# Mutating a minibinder against a DUF2294 family protein

The target is a DUF2294 family protein from an Actinomycetota bacterium, or possibly one domain of it: MPTDQVHLRGGELNAALASAVVGIYRTHLGRGPSSACTLHNDDVVTVVMREVMTNAERSLAISGSGPDVSNMRRLFQDTMETDFRVAVERLTDRKVVAFISGNSVNPDVAVETFILDAAL

The starting design is a 74-residue minibinder: MKRVMERIRDLFLEFLSIAKKYGEKAALKESLKMIEAIDRFLEEYDPEKDEEEQFQKVKKELEKIMEEFLKKVS

Folding the sequences together gives this model.
Amino acid sequence: MPTDQVHLRGGELNAALASAVVGIYRTHLGRGPSSACTLHNDDVVTVVMREVMTNAERSLAISGSGPDVSNMRRLFQDTMETDFRVAVERLTDRKVVAFISGNSVNPDVAVETFILDAAL
Amino acid sequence: MKRVMERIRDLFLEFLSIAKKYGEKAALKESLKMIEAIDRFLEEYDPEKDEEEQFQKVKKELEKIMEEFLKKVS
Repeated sequence: MPTDQVHLRGGELNAALASAVVGIYRTHLGRGPSSACTLHNDDVVTVVMREVMTNAERSLAISGSGPDVSNMRRLFQDTMETDFRVAVERLTDRKVVAFISGNSVNPDVAVETFILDAAL
Repeated sequence: MKRVMERIRDLFLEFLSIAKKYGEKAALKESLKMIEAIDRFLEEYDPEKDEEEQFQKVKKELEKIMEEFLKKVS
């Protein structure tokens, strides 16, 4: 009853986590990645997103501002922390004890990693 | 187009540096506006037209963003 009647599990949970994170990106930045996938193992959840940069950001990066674009995107990720935590805790029925963001400009990839207080 | 983007980059970084003096939240808000303006420039850019004329358009947009910001925080 607990896992199949009340809470999402497996692939459905992964899809919901990816969808929630993408939605938060769209809410904060006005656009989201072209693709996202969720990986989880034990107490670790990672959402990997691809093609998150706009043409402006990509062009700035190509013109020599890659580190500046990466730093700016890290700040964007930081502003989304509260919304991320709320969504992930709701979907996993766990507490987020650590939140770690990363991004790459080339290739265009962003990651949101959550360490939970218990294994899924 | 390389030279234009380098000039846009320089303006972006200058204005971002100014906005950062007022906090990370201010820097984020202004950077999003500037990125949107640069996205419009890239969408509308015509390599068959005068490069300097097109650059001056986006330059004015970026300057307006920073001018309005500075009035608000002064």

The site is mostly helical. The binder's helix 1 lies by target S59, L60, S63 and S65, while its helix 2 runs from target L75, F76 and T79, across M72, to T54, N55 and A56. Every structure and outcome here is computed, and none has been tested by experiment. Each mutant is made from, and compared with, the best design so far, called the parent.

## Position 9 and the middle of helix 2

R9->W replaces a helix 1 arginine that hydrogen-bonds to the backbone of target S63 and rests against S65. In this variant, the binder's predicted hold on the target is weaker. No reliable bound arrangement emerges, perhaps because a rigid indole fits this small polar turn less well than a flexible arginine.

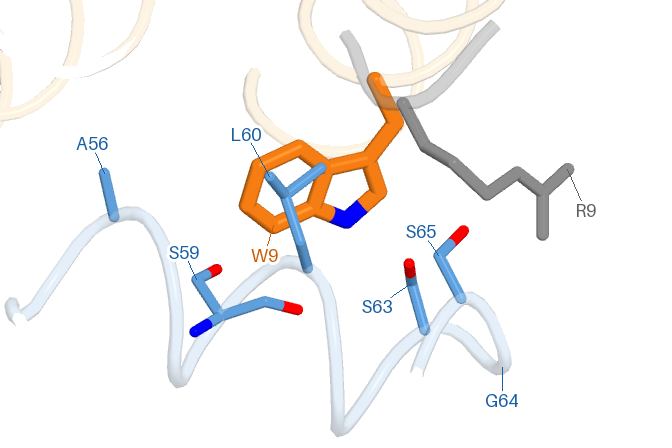
R9->W, with the old side chain in gray, the new one in orange, and target A56, S59, L60, S63, G64 and S65 in blue. Dashes in these pictures mark polar contacts in a single prediction; only those that persist from model to model count as bonds in the text.

L32->P changes a helix 2 leucine that touches target F76. With proline present, the binder's hold is expected to loosen. The binder cannot be placed with confidence. Proline lacks the backbone NH that a helix relies on, so it probably distorts helix 2.

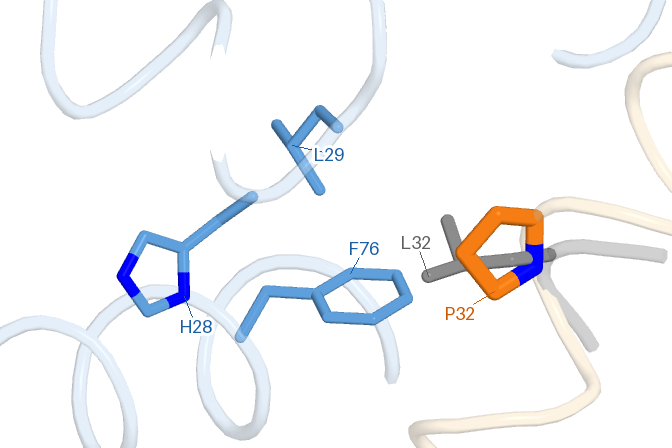
L32->P beside target H28, L29 and F76.

R9->K puts another positive side chain in place of the arginine that meets target S63 and S65. The mutation leaves predicted affinity about the same, and the parent stays. Lysine keeps the backbone hydrogen bond and leans on target S63, although binder L28 loses target T79. A long, flexible donor seems an adequate substitute.

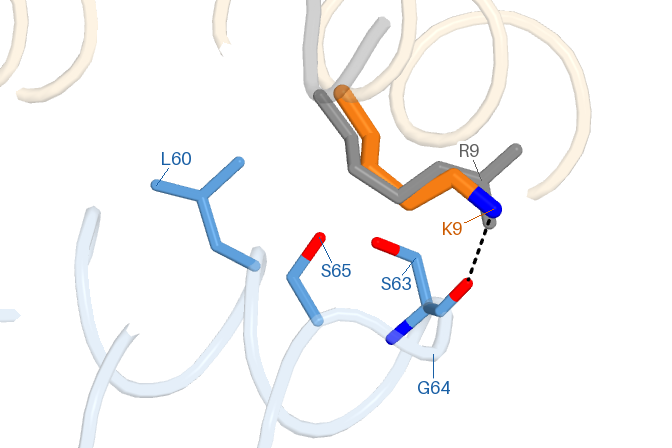
R9->K beside target L60, S63, G64 and S65.

## Along helix 1

I8->V shortens a residue that only grazes target L60. Once it is made, the modelled interaction is much as in the parent. Valine makes no lasting contact, binder F12 loses target M72, and binder L28 loses target T79. These contacts appear to matter little here.

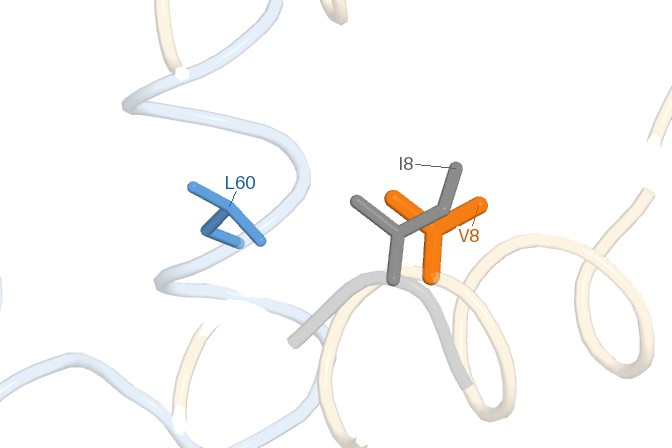
I8->V beside target L60.

D10->A removes an aspartate that has no stable contact with the target. In this variant the predicted hold is stronger, and the mutant becomes the parent. Alanine makes no stable contact either, but neighboring R9 now lies against target L60 and G64, while binder L28 loses target T79. Alanine favors helices more than aspartate does, so it may steady the segment that presents R9.

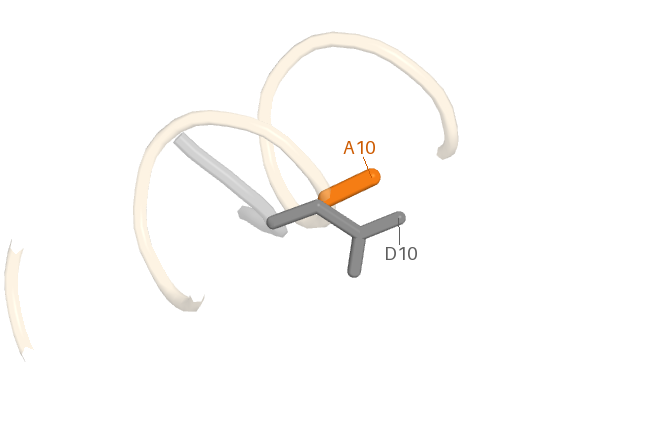
D10->A, with no target residue near enough to draw.

M5->I swaps a methionine touching target S59 for a branched side chain. With isoleucine there, the hold is predicted to loosen. I5 still touches target S59, but binder R9 loses its hydrogen bond to the target S63 backbone, and binder I38 leaves target L60. The cost may therefore come from unsettling other contacts in this parent.

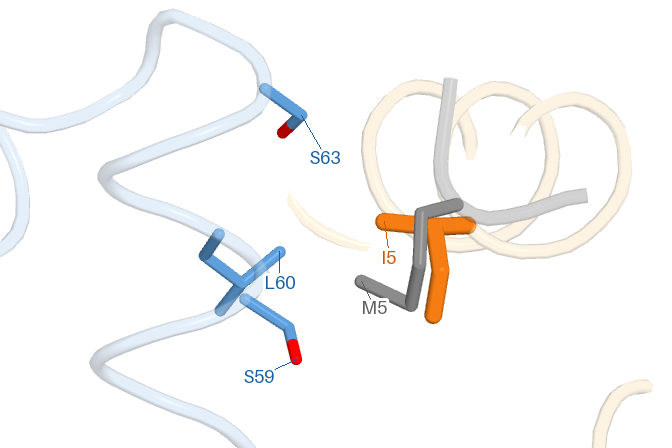
M5->I beside target S59, L60 and S63.

## The start of helix 2 and a binder loop

K25->Y replaces a helix 2 lysine that makes no persistent target contact. The mutation boosts predicted affinity and joins A10 in the parent. Tyrosine lies against target L75 and T79. Its ring probably extends the interface by covering nonpolar surface that the mobile, charged lysine leaves open.

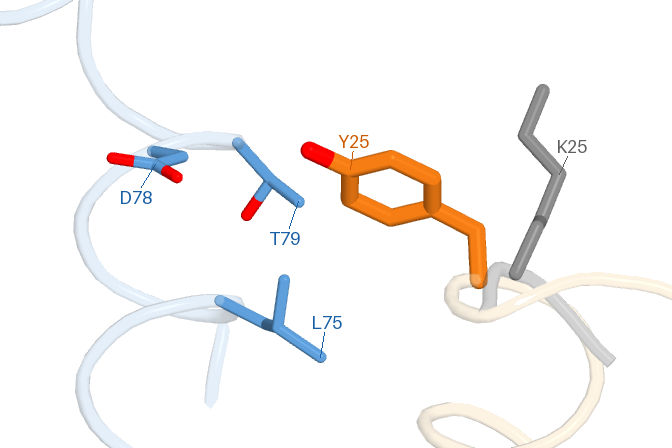
K25->Y beside target L75, D78 and T79.

E48->K reverses the charge of a loop residue that sits clear of the target. Once it is made, the computed interaction is essentially preserved, and the parent keeps E48. Lysine finds no partner either, so this charge is probably too remote to matter.

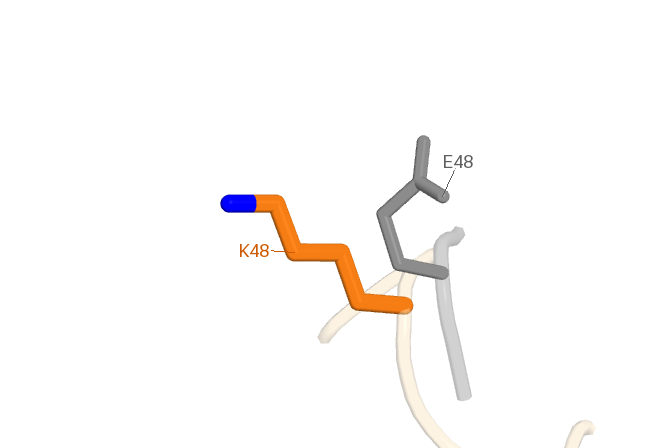
E48->K, with no target residue near enough to draw.

## Across the two-helix face

L32->G removes the side chain that rests on target F76. In this variant, the predicted hold is far weaker. Glycine has no lasting contact, and binder I35 loses target M72, though binder F12 gains it. The likely causes are a gap in the hydrophobic interface and a more flexible helix, which this mutant cannot tell apart.

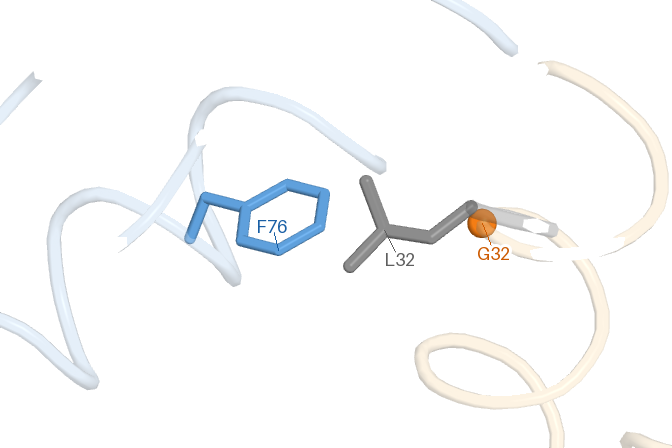
L32->G beside target F76.

R9->L replaces an arginine that, in this parent, touches target L60, S63, G64 and S65 and hydrogen-bonds to S65 and the S63 backbone. With leucine present, the hold is expected to loosen. L9 touches only target S59 and L60, while binder F12 gains target M72. Taken with the tryptophan and lysine mutants, this suggests that the position needs flexible reach and a hydrogen-bonding tip.

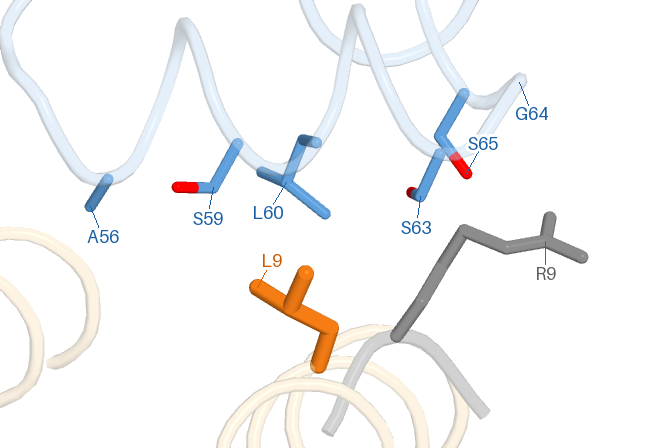
R9->L beside target S59, L60, S63, G64 and S65.

L42->P alters a leucine late in helix 2 that covers target N55 and A56. The mutation severely compromises predicted affinity. There is no trustworthy bound structure to inspect, but proline plausibly disrupts the helix just beyond binder D39, which hydrogen-bonds to the same stretch of target.

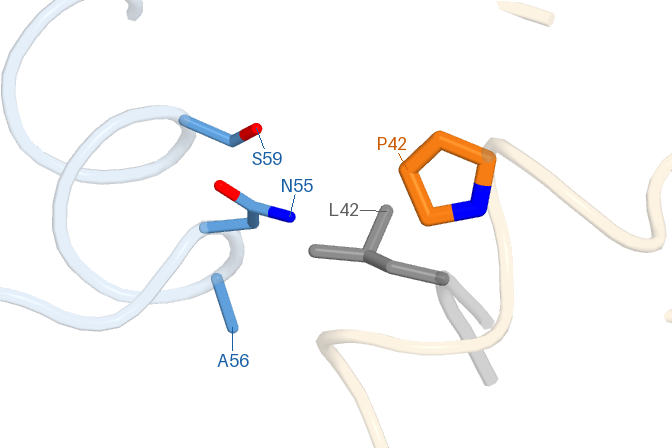
L42->P beside target N55, A56 and S59.

S31->Y enlarges a helix 2 serine that just brushes target M72. Once it is made, the modelled interaction is greatly strengthened, and Y31 joins A10 and Y25 in the parent. Tyrosine sits against target M72 and F76 and hydrogen-bonds to target E57. The ring probably fills hydrophobic space that serine cannot, while its hydroxyl finds a polar partner.

The surroundings shift too. Binder F12, L16 and L32 gain target S65, M72 and L29, respectively. Binder R9 loses its packing against target S65 and its bond to the S63 backbone, and binder I35 leaves target M72. Some of the gain may come from this resettling.

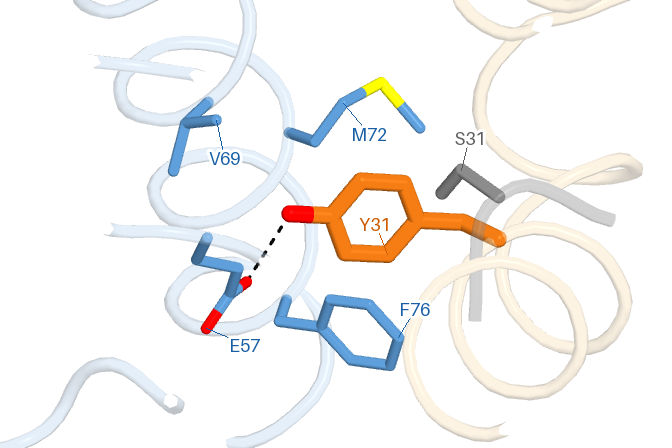
S31->Y beside target E57, V69, M72 and F76.

M5->I comes up again in the new parent, where methionine touches target S59 and L60. In this variant the predicted hold is about unchanged, and M5 stays. Isoleucine keeps only target S59. The same mutation may cost less now because the bond from binder R9 to target S63 is already absent. A mutation's effect can depend on its background.

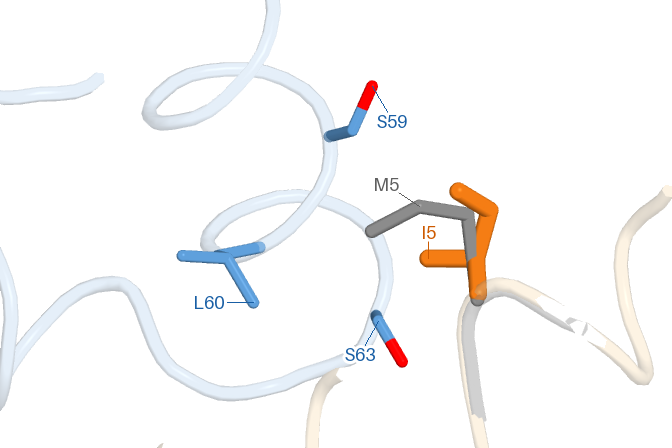
M5->I beside target S59, L60 and S63.

## The middle and end of helix 2

L32->Y puts a ring in place of a leucine that now touches target L29 and F76. With tyrosine present, the binder's grip is expected to hold, and the parent stays. Y32 keeps both partners. Binder Y31 loses target F76 and its bond to E57, and binder I35 yields its packing on target T54 to binder D39, while binder R9 regains its bond to target S63. Given the proline and glycine mutants, position 32 seems to need helix-compatible bulk more than one exact shape.

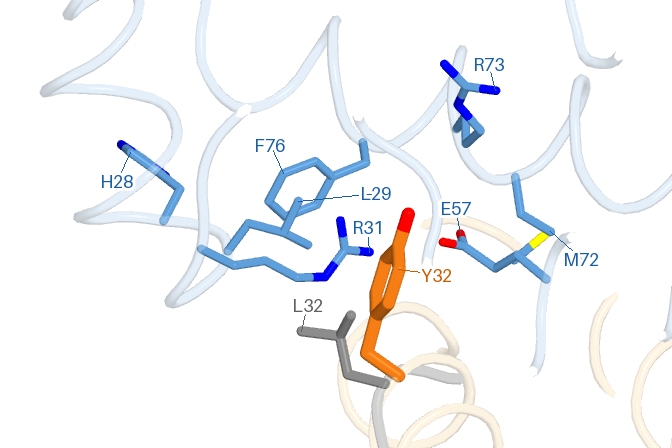
L32->Y among target H28, L29, E57, M72 and F76.

L42->F enlarges the leucine lying over target N55 and A56. The mutation spares predicted affinity but is not carried forward. Phenylalanine keeps both contacts and also reaches target S59. Either hydrophobic side chain apparently covers this patch well enough, and the added contact brings no clear benefit.

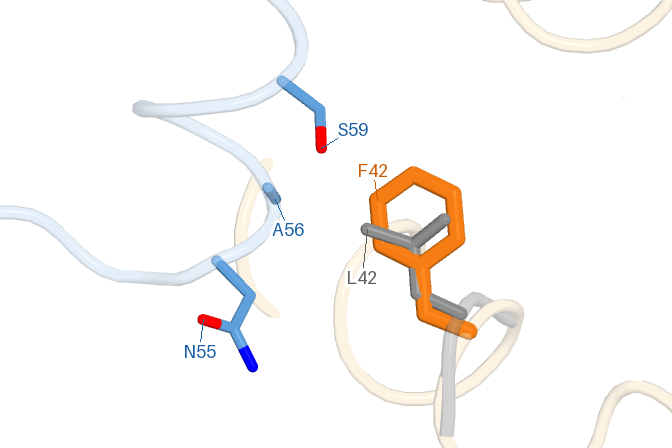
L42->F beside target N55, A56 and S59.

D39->E lengthens an aspartate that hydrogen-bonds to target T54 and the backbone of N55 and A56, and also touches A56. Once it is made, the computed interaction stays close to that of the parent, which keeps D39. Glutamate loses the bond to target T54 but retains the backbone bonds and lies against N55 and A56. Binder L42 loses target N55, and binder R9 gains target S65. Either carboxylate can probably cap the exposed NH groups at the start of this target helix.

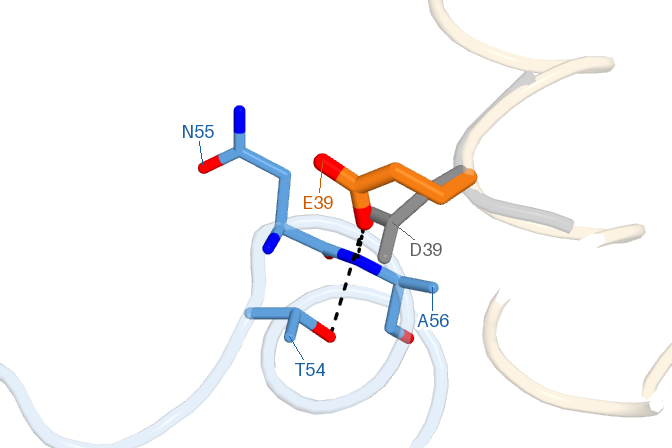
D39->E beside target T54, N55 and A56.

## Around target L75 and L60

Y25->F removes the hydroxyl from a tyrosine that now touches target L75, D78 and T79 and hydrogen-bonds to D78. In this variant the predicted hold is much the same, and Y25 stays. Phenylalanine keeps the packing without the hydrogen bond, suggesting that the ring supplies most of the advantage over lysine.

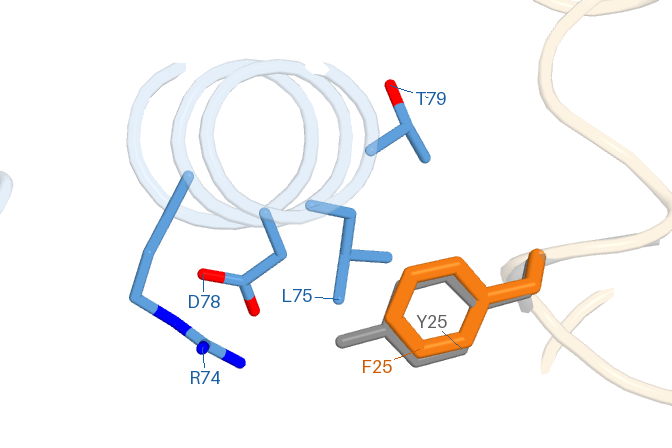
Y25->F beside target R74, L75, D78 and T79.

E24->I replaces a glutamate that hydrogen-bonds to target N71 and rests on L75. With isoleucine present, the grip is predicted to hold, and the parent keeps E24. I24 gives up the bond and touches target M72 and L75, so nonpolar contact may offset a lost polar one.

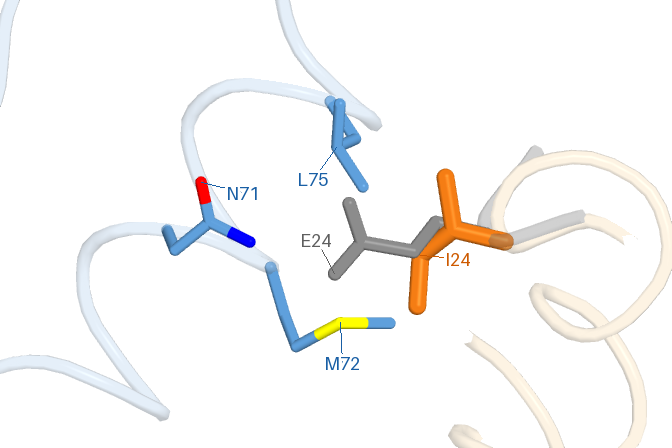
E24->I beside target N71, M72 and L75.

F12->I shrinks a helix 1 residue lying against target L60 and S65. The mutation leaves predicted affinity about level and is not kept. Isoleucine retains target L60, binder R9 picks up target S65, and binder D39 packs against target T54. Binder Y31 loses its hydrogen bond to target E57. Covering target L60 seems to be enough at this position.

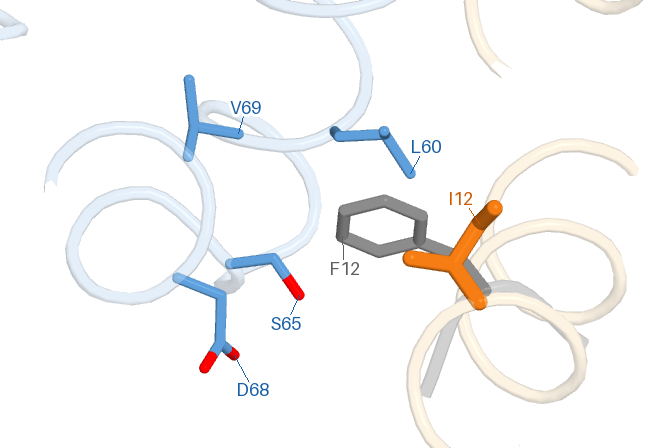
F12->I beside target L60, S65, D68 and V69.

## The whole interface

The best design carries D10->A, K25->Y and S31->Y. It is predicted to bind far better than the starting design, and its interface is modelled with confidence.

Its sequence is: MKRVMERIRALFLEFLSIAKKYGEYAALKEYLKMIEAIDRFLEEYDPEKDEEEQFQKVKKELEKIMEEFLKKVS

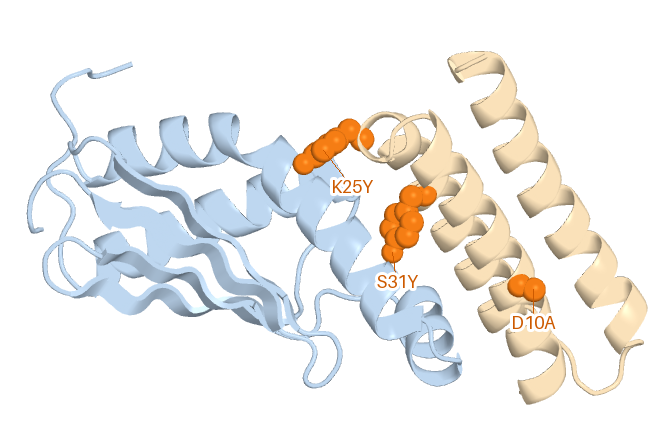
The final complex, with the target in pale blue, the binder in pale orange, and the changed side chains A10, Y25 and Y31 as orange spheres.

The predictions favor a helix 2 that covers target M72, L75, F76 and T79 with large hydrophobic or aromatic side chains. Alongside binder L28, that means tyrosine at 31, tyrosine or phenylalanine at 25, and leucine or tyrosine at 32. Packing appears to count for more than the hydroxyl bonds, since those to target E57 and D78 can each disappear with little predicted cost. Farther along, an acidic residue at binder position 39 meets the backbone of target N55 and A56, and leucine or phenylalanine at binder position 42 covers the same patch.

On helix 1, the predictions favor arginine or lysine at 9, facing the target's turn from S63 to S65, with alanine in place of aspartate at binder position 10. Either phenylalanine or isoleucine at 12 serves to cover target L60. Binder positions 8, 24 and 48 tolerate the changes tried, while isoleucine at 5 is harmless in only one of two backgrounds. The choices to avoid, by these predictions, are tryptophan or leucine at 9, glycine at 32, and proline at 32 or 42.